Mutating an antibody against a winged helix protein

The target was a bacterial winged helix DNA-binding domain-containing protein: MKALDGLDPVFEHRARLAIAVLLARHGEISFARFKQQLELTDGNLGAQLRKLEDAGCIALRRDFVERKPVTWYTLTSAGRKALDRHLQALQAVIATAAG

The starting antibody Fv, numbered sequentially along each chain, was: VH: EVQLQESGPSLVKPSQTLSLTCSVTGDSVTSDDWSWIRKFPGNKLEYMGYITLNGFTLYHPSLKSRISITRDTSKNQYYLQLNSVTTEDTATYYCARNDLDYWGQGTSVTVSS VL: DIVLTQSPATLSVTPGDSVSLSCRASQSVKSFLHWYQQKSHESPRLLIKYASERVSGIPSRFSGSGSGTDFTLSINSVETEDFGMYFCQQSYLSLHTFGGGTKLEIK

Structure prediction before any mutation:
């Protein structure tokens, strides 16, 4: 099935897909907000974010809000294109099942 | 060859909604990502946002509460809607393929009473 | 967002001069930096993509260099058709940004 060739291993983990989708929707998200929305442990969330960063899909910046450290995350263009390609492949798989 | 052409009003009153259309030929709006850019008096460019091949949008944070980018795949068009305009929205508006390799001619919009 | 700072704001030159235009990013954009020319009453035209890749049809007198945060557009032997605005643009983050521009004008 050629549609499966468009799926990206980076996004096969449900948490990494969710992170990328949230960034696509909201633009920039802090670590704390990811914890709130994904209900992951700090260690697991950190590991998934690192895998996305190592894959070149997200970038981070460090900041201070009211003198506390905050890490902000955003999609790179490469990450956005990879996410869109992956979603397009999923749409093709769904169309095959429907048809 | 990909071609883009903007259309819409050249004059809009403050507090009204600016609505622009980009007509695309030589490519499908569902095969790529499509953006809106504006150039202010004084030659400053602002990337306003885009709509993806899947219909998702990303907007400049300063515009997020006022901007909408949509598309009509049957007409091969995509649209900019900017609500509650002020004189600060006076600019030349461009549609472009998101790689910014193909641009429309630009349409000058003045916001004035 | 990534801020791109272009310098100088204006360059006044005589045809035949060689010039360099600078673009500095507030954080690394790796090689995802692009250069545009915009003449009066025209749309921007892509000159250089990915820091150094000249677009097909762009004269060889245009070249780009740099990576990370510091980028240069070079024009060897400026011609009268080259004057206008020059912009850098980053595509490293999904929210693209432009530099403030450099005006190249004939002395």
């Amino acid at each position: 099935m050629k549609a499966l060739d468009g799926l990206d291993p980076v996004f096969e983990h449900r948490a990494r897909l969710a992170i990328a989708v949230l960034l696509a929707r909201h633009g920039e998200i802090s670590f704390a907000r990811f914890k709130q929305q994904l209900e992951l442990t700090d260690g697991n969330l950190g590991a998934q974010l690192r895998k996305l960063e190592d894959a070149g899909c997200i970038a981070l910046r460090r900041d201070f809000v009211e003198r506390k450290p905050v890490t902000w995350y955003t999609l790179t263009s490469a990450g956005r294109k990879a996410l869109d390609r992956h979603l397009q492949a999923l749409q093709a798989v769904i169309a095959t099942a429907a048809g | 060859e990909v071609q883009l052409q903007e259309s819409g009003p050249s004059l809009v009153k403050p507090s009204q909604t600016l609505s622009l259309t980009c007509s695309v030929t030589g490519d499908s709006v569902t095969s790529d990502d499509w953006s809106w850019i504006r150039k202010f008096p004084g030659n400053k460019l602002e990337y306003m946002g885009y709509i993806t091949l899947n219909g998702f949008t990303l907007y400049h944070p300063s515009l997020k509460s006022r901007i909408s980018i949509t598309r009509d795949t049957s007409k091969n068009q995509y649209y900019l809607q900017l609500n509650s305009v002020t004189t600060e929205d006076t600019a030349t508006y461009y549609c472009a393929r998101n790689d910014l390799d193909y641009w429309g001619q630009g349409t000058s919009v003045t916001v004035s009473s | 967002d990534i801020v791109l700072t272009q310098s100088p704001a204006t360059l006044s030159v005589t045809p035949g001069d060689s010039v360099s235009l600078s673009c500095r990013a507030s954080q690394s954009v790796k090689s995802f930096l692009h250069w545009y020319q915009q003449k009066s009453h025209e749309s921007p035209r892509l000159l250089i993509k990915y820091a150094s890749e000249r677009v097909s049809g762009i004269p060889s007198r245009f070249s780009g260099s740099g990576s990370g945060t510091d980028f240069t557009l070079s024009i060897n032997s400026v011609e009268t058709e080259d004057f206008g605005m020059y912009f850098c643009q980053q595509s490293y983050l999904s929210l693209h940004t432009f530099g403030g521009g450099t005006k190249l004008e004939i002395k």

All structures and effects on binding described here were computed, not measured.

The first mutant combined heavy-chain Y50Q and T57W in CDR-H2, and its predicted affinity was lower. Tyr50 had rested against target Arg80, while Thr57 only grazed target Ala24 and Arg80. The mutant could not be placed reliably on the target. Losing the aromatic ring or adding a bulky tryptophan could each be responsible, and the starting sequence remained the parent.

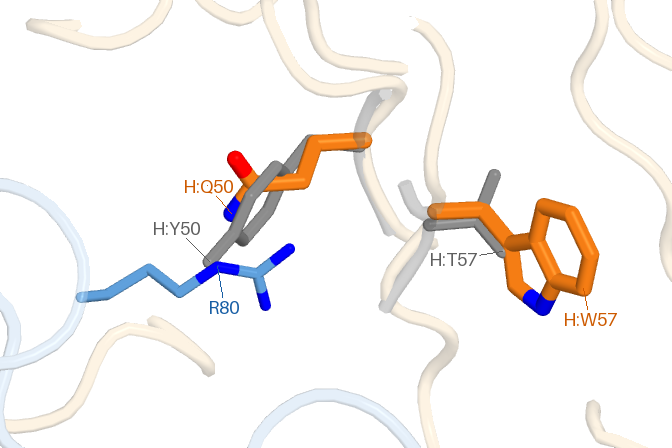
Heavy-chain Y50Q and T57W are overlaid on the parent's pose near Arg80, with old side chains gray, new ones orange and target residues blue. Only one of the repeated predictions is pictured each time, with dashes for its possible hydrogen bonds; only those that persist from model to model count as bonds in the text.

Heavy-chain N54M was predicted to be beneficial. Asn54 had made a hydrogen bond to the backbone of target Asp84, whereas methionine lay along Asp84, Leu87 and Gln88 on the same helix. A long, flexible, nonpolar side chain can cover leucine and the carbon portions of polar neighbors, which probably outweighed the lost bond. This mutant became the parent sequence.

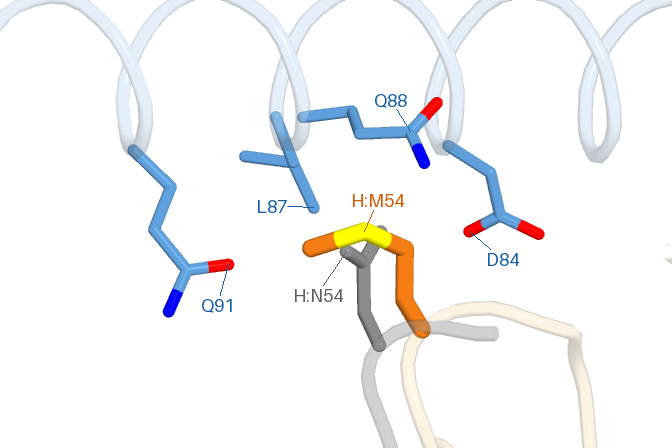
Heavy-chain N54M is shown with target Asp84, Leu87, Gln88 and Gln91.

Heavy-chain T52I was expected to hurt badly and was discarded. Thr52 had sat against target Asp84, and with isoleucine there was no dependable binding pose. Replacing a hydroxyl with a larger hydrocarbon group may have crowded this charged part of the helix.

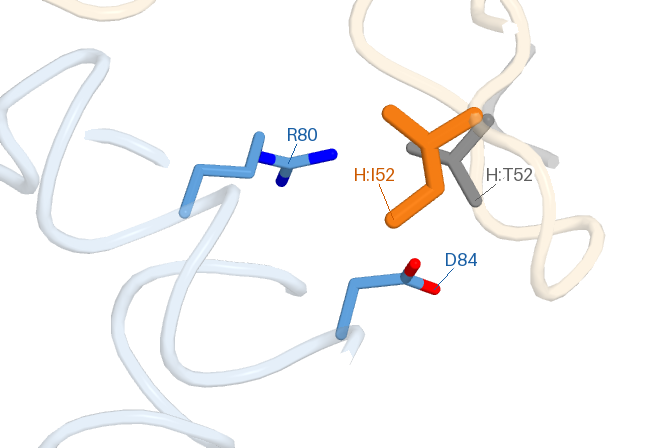
Heavy-chain T52I is shown with target Arg80 and Asp84.

Heavy-chain L58M was predicted to be neutral. Leu58 had only brushed Gly27 in a target loop, and methionine made fuller contact with it. Glycine offers little surface to bury, which may be why the closer fit brought no gain. Leu58 was retained.

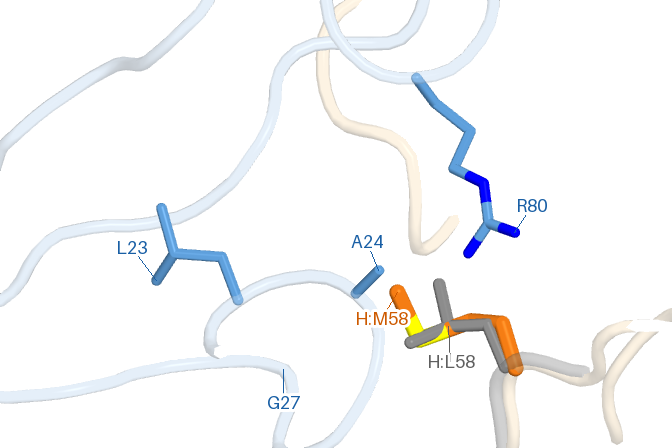
Heavy-chain L58M is shown with target Leu23, Ala24, Gly27 and Arg80.

Pairing heavy-chain L53Y with light-chain S94D made predicted affinity much lower. Leu53 had been in marginal contact with target Gln88. Ser94, in CDR-L3, had leaned on target Leu75 and formed hydrogen bonds to its backbone. The mutant's pose was too uncertain to interpret, so neither mutation could be singled out, and both were dropped.

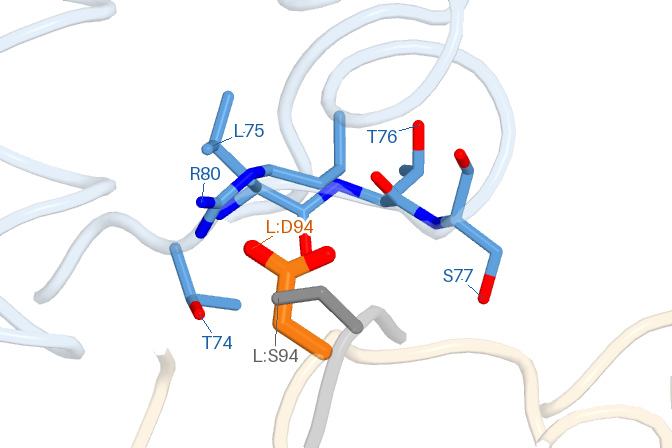
Light-chain S94D is overlaid on the parent's pose beside target Thr74, Leu75, Thr76, Ser77 and Arg80.

Heavy-chain M54K was predicted to be strongly deleterious. Met54 had covered target Asp84, Leu87 and Gln88, but the lysine mutant had no trustworthy pose. Lysine is similarly long and might seem a good partner for Asp84, yet burying its charged tip near Leu87 would probably be costly. Met54 stayed.

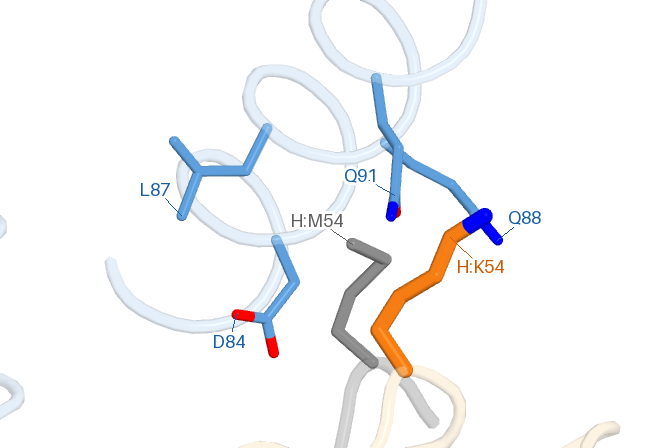
Heavy-chain M54K is overlaid on the parent's pose near target Asp84, Leu87, Gln88 and Gln91.

Heavy-chain N98D, in CDR-H3, was expected to help. Asn98 had no consistent target contact, while the similarly sized aspartate formed a salt bridge with target Arg80. Heavy-chain Asp33 also gained a bridge to Arg80, and heavy-chain Leu53 and Phe56 settled against target Asp84 and Ala24, respectively. Light-chain Ser94 lost one hydrogen bond to target Leu75. The added negative charge plausibly suited the basic patch formed by Arg80 and Lys81, and this mutant became the parent sequence.

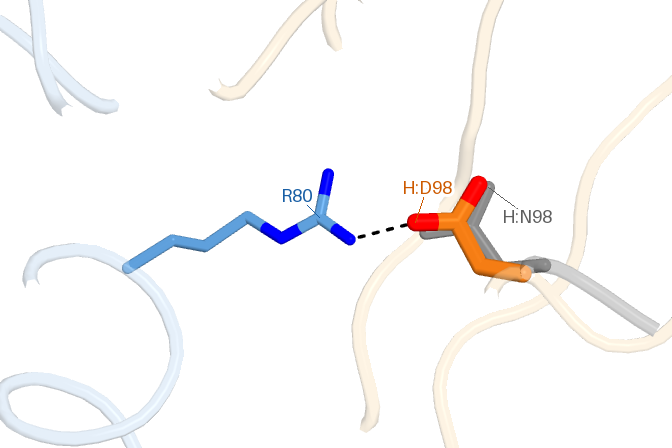
Heavy-chain N98D is shown with target Arg80.

Predicted affinity was lower when heavy-chain M54T was combined with light-chain S94D. Met54 had by now reached target Asp84, Leu87, Gln88 and Gln91, but threonine kept only Asp84 and Gln88. Asp94 formed a salt bridge with target Arg80 and a hydrogen bond to Ser77, while giving up the serine's contacts with Leu75. The pose shifted, and heavy-chain Asp33 and Tyr50 lost their hold on Arg80. Either mutation could have contributed, and neither was kept.

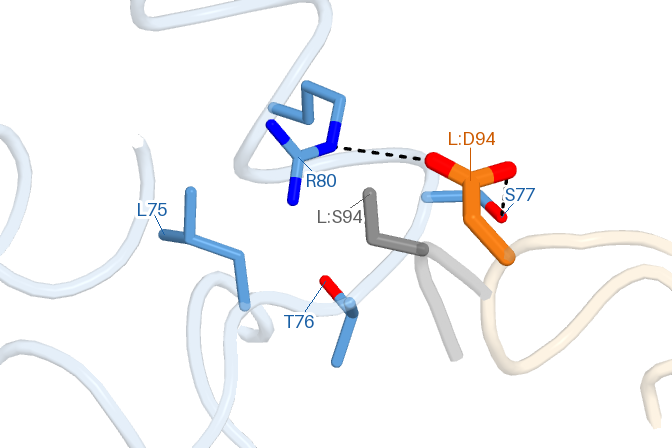
Light-chain S94D is shown with target Leu75, Thr76, Ser77 and Arg80.

Heavy-chain T30E, in CDR-H1, left predicted affinity about the same. Thr30 had only skimmed target Gln88, and glutamate found no lasting partner. The position appeared too peripheral for the charge to matter, and the parent sequence was unchanged.

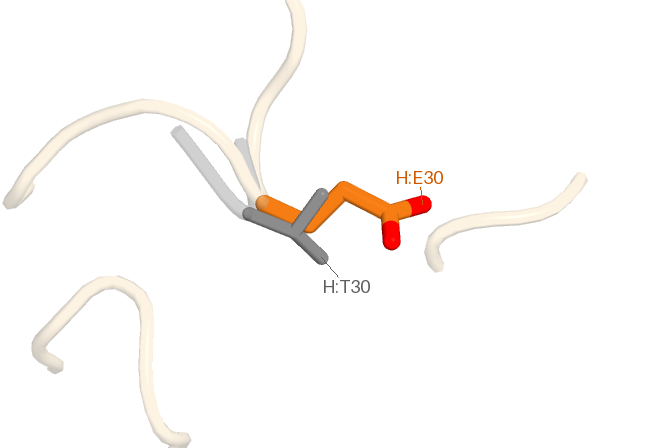
Heavy-chain T30E is shown, with no target residue close enough to be drawn.

With heavy-chain T52S and light-chain F32V together, predicted affinity was higher. Thr52 had been pressed against target Arg80, whereas the smaller serine made only light contact with Arg80 and Asp84. Light-chain position 32 had no steady contact before or after. Heavy-chain Tyr50 gained a hydrogen bond to Arg80, and light-chain Ser94 gained hydrogen bonds to the backbone of target Leu75 and Thr76, although a few other contacts disappeared. Removing a methyl group may have let the neighbors settle, but this pair alone could not apportion the credit. Both mutations entered the parent sequence.

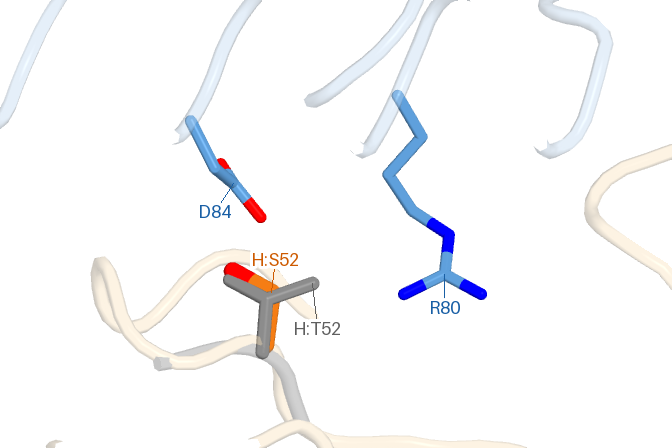
Heavy-chain T52S is shown with target Arg80 and Asp84.

Light-chain S94D on its own was predicted to be deleterious and was rejected. Aspartate made a salt bridge with target Arg80 but lost the serine's hydrogen bonds to the backbone of Leu75 and Thr76. Light-chain Ser91 also lost its bond to target Ser77, and heavy-chain Asp33 lost a bridge to Lys81. The new ion pair apparently could not repay the disruption of CDR-L3, consistent with both earlier mutants carrying this mutation.

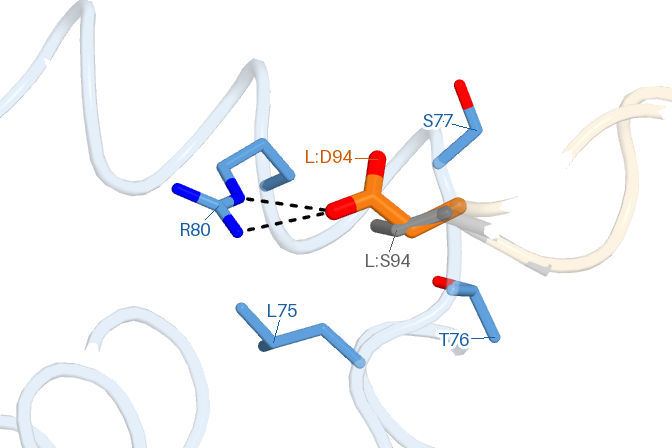
Light-chain S94D is shown beside target Leu75, Thr76, Ser77 and Arg80.

The heavy-chain reversion S52T was expected to hurt. Threonine pressed on target Asp84 where serine had scarcely reached it, while heavy-chain Phe56 lost target Ala24 and light-chain Ser94 lost its bond to Thr76. Because light-chain Val32 was still present, this comparison isolated a predicted benefit of serine itself. Ser52 was retained.

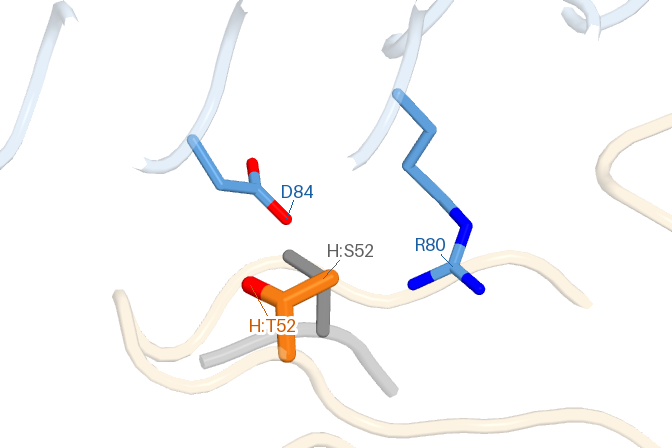
Heavy-chain S52T is shown with target Arg80 and Asp84.

Heavy-chain S52R gave a much lower predicted affinity and was not kept. In place of the serine's slight contacts, arginine lay against target Arg80 and formed a salt bridge with Asp84. However, heavy-chain Asp33 lost its bridge to target Lys81, and Phe56 again lost Ala24. Repulsion from Arg80 may have contributed, but limited space was the simplest inference, since threonine, isoleucine and arginine are all larger than serine and all fared worse.

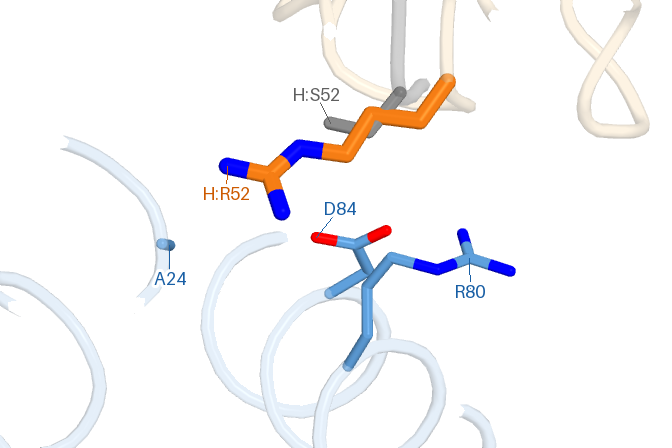
Heavy-chain S52R is shown with target Ala24, Arg80 and Asp84.

Light-chain Y92K was predicted to be deleterious. Lysine preserved the backbone hydrogen bond with target Ser77 but lost the tyrosine's contacts with Ala59 and Thr76. A broad ring probably covers these small side chains better than a flexible, charged chain can, and Tyr92 stayed.

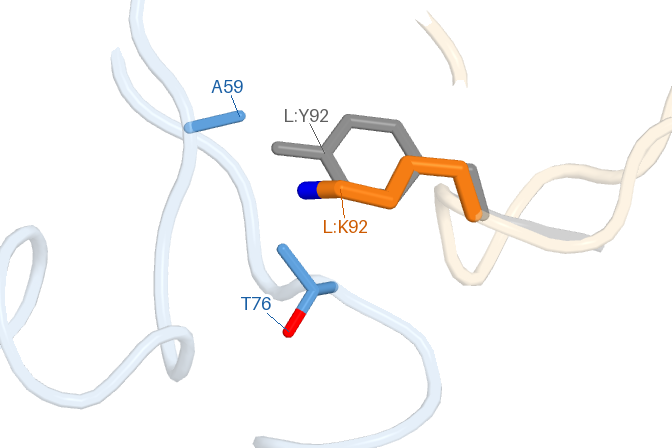
Light-chain Y92K is shown with target Ala59 and Thr76.

Heavy-chain M54T with light-chain L95P was expected to hurt, and neither was carried forward. Threonine again failed to reach target Leu87 and Gln91, while neither leucine nor proline at light-chain position 95 engaged the target consistently. As in the earlier M54T mutant, heavy-chain Asp98 gained a bridge to target Lys81 while Asp33 and Tyr50 lost interactions with Arg80. The recurring pattern pointed toward the shorter side chain at position 54, although an effect of proline on CDR-L3 could not be excluded.

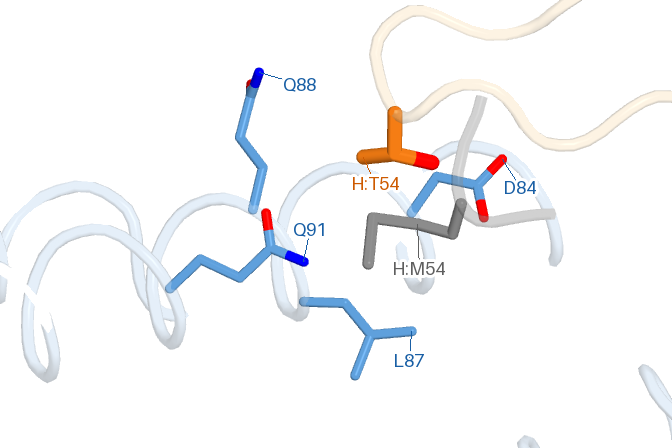
Heavy-chain M54T is shown with target Asp84, Leu87, Gln88 and Gln91.

Heavy-chain L53P was predicted to be neutral. Proline kept the leucine's contact with target Asp84 but lost Gln88. Meanwhile, the backbone of heavy-chain Met54 gained a hydrogen bond to Asp84, and heavy-chain Asp33 no longer sat close to that like charge. These changes may have canceled out, and Leu53 was retained.

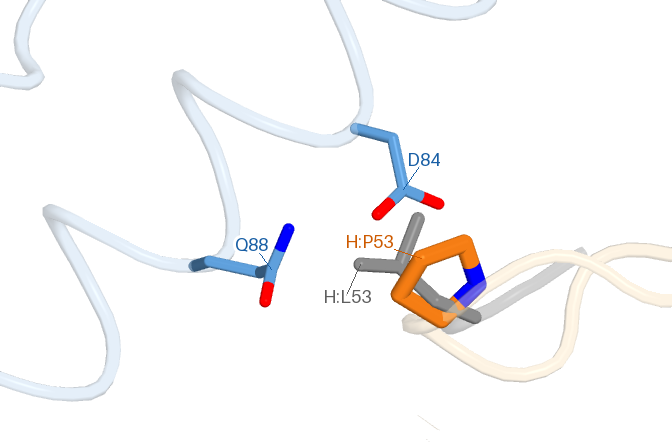
Heavy-chain L53P is shown with target Asp84 and Gln88.

The best design carried heavy-chain T52S, N54M and N98D and light-chain F32V. Its predicted affinity was much higher than that of the starting antibody, and its interface was modeled with moderate confidence.

Its sequence was: VH: EVQLQESGPSLVKPSQTLSLTCSVTGDSVTSDDWSWIRKFPGNKLEYMGYISLMGFTLYHPSLKSRISITRDTSKNQYYLQLNSVTTEDTATYYCARDDLDYWGQGTSVTVSS VL: DIVLTQSPATLSVTPGDSVSLSCRASQSVKSVLHWYQQKSHESPRLLIKYASERVSGIPSRFSGSGSGTDFTLSINSVETEDFGMYFCQQSYLSLHTFGGGTKLEIK

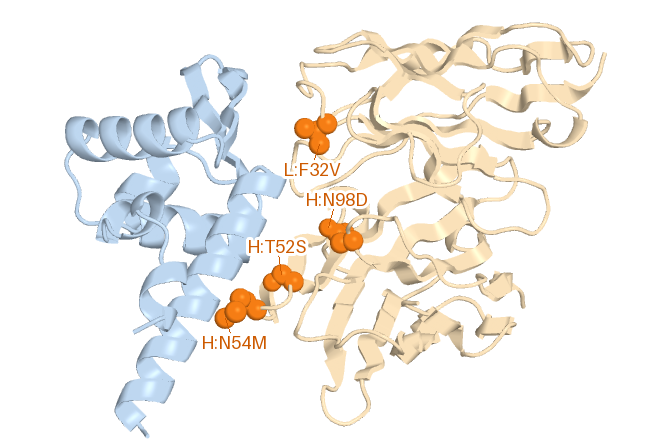
The final complex is shown with the target pale blue, the antibody pale orange and the side chains that differ from the start as orange spheres.

The predictions favored acidic heavy-chain residues at 33, 98 and 99 facing target Arg80 and Lys81, with Tyr50 also holding Arg80. They favored a long, nonpolar methionine at heavy-chain 54 across target Asp84, Leu87, Gln88 and Gln91, and a small serine at 52. Nearby, heavy-chain Phe56 covered target Ala24, Arg25 and Leu87, though it was never varied. In the light chain, residues 91 to 94 supplied hydrogen bonds to target residues 75 to 77, with serine preferred at 94 and tyrosine at 92 over target Ala59 and Thr76. Heavy-chain positions 30, 53 and 58 tolerated the single mutations tried.

The predictions argued against bulk at heavy-chain 52, lysine at heavy-chain 54 or light-chain 92, aspartate at light-chain 94 and, less certainly, a short side chain at heavy-chain 54. A new salt bridge was favored where it added to the surrounding network, and disfavored where it displaced several established contacts.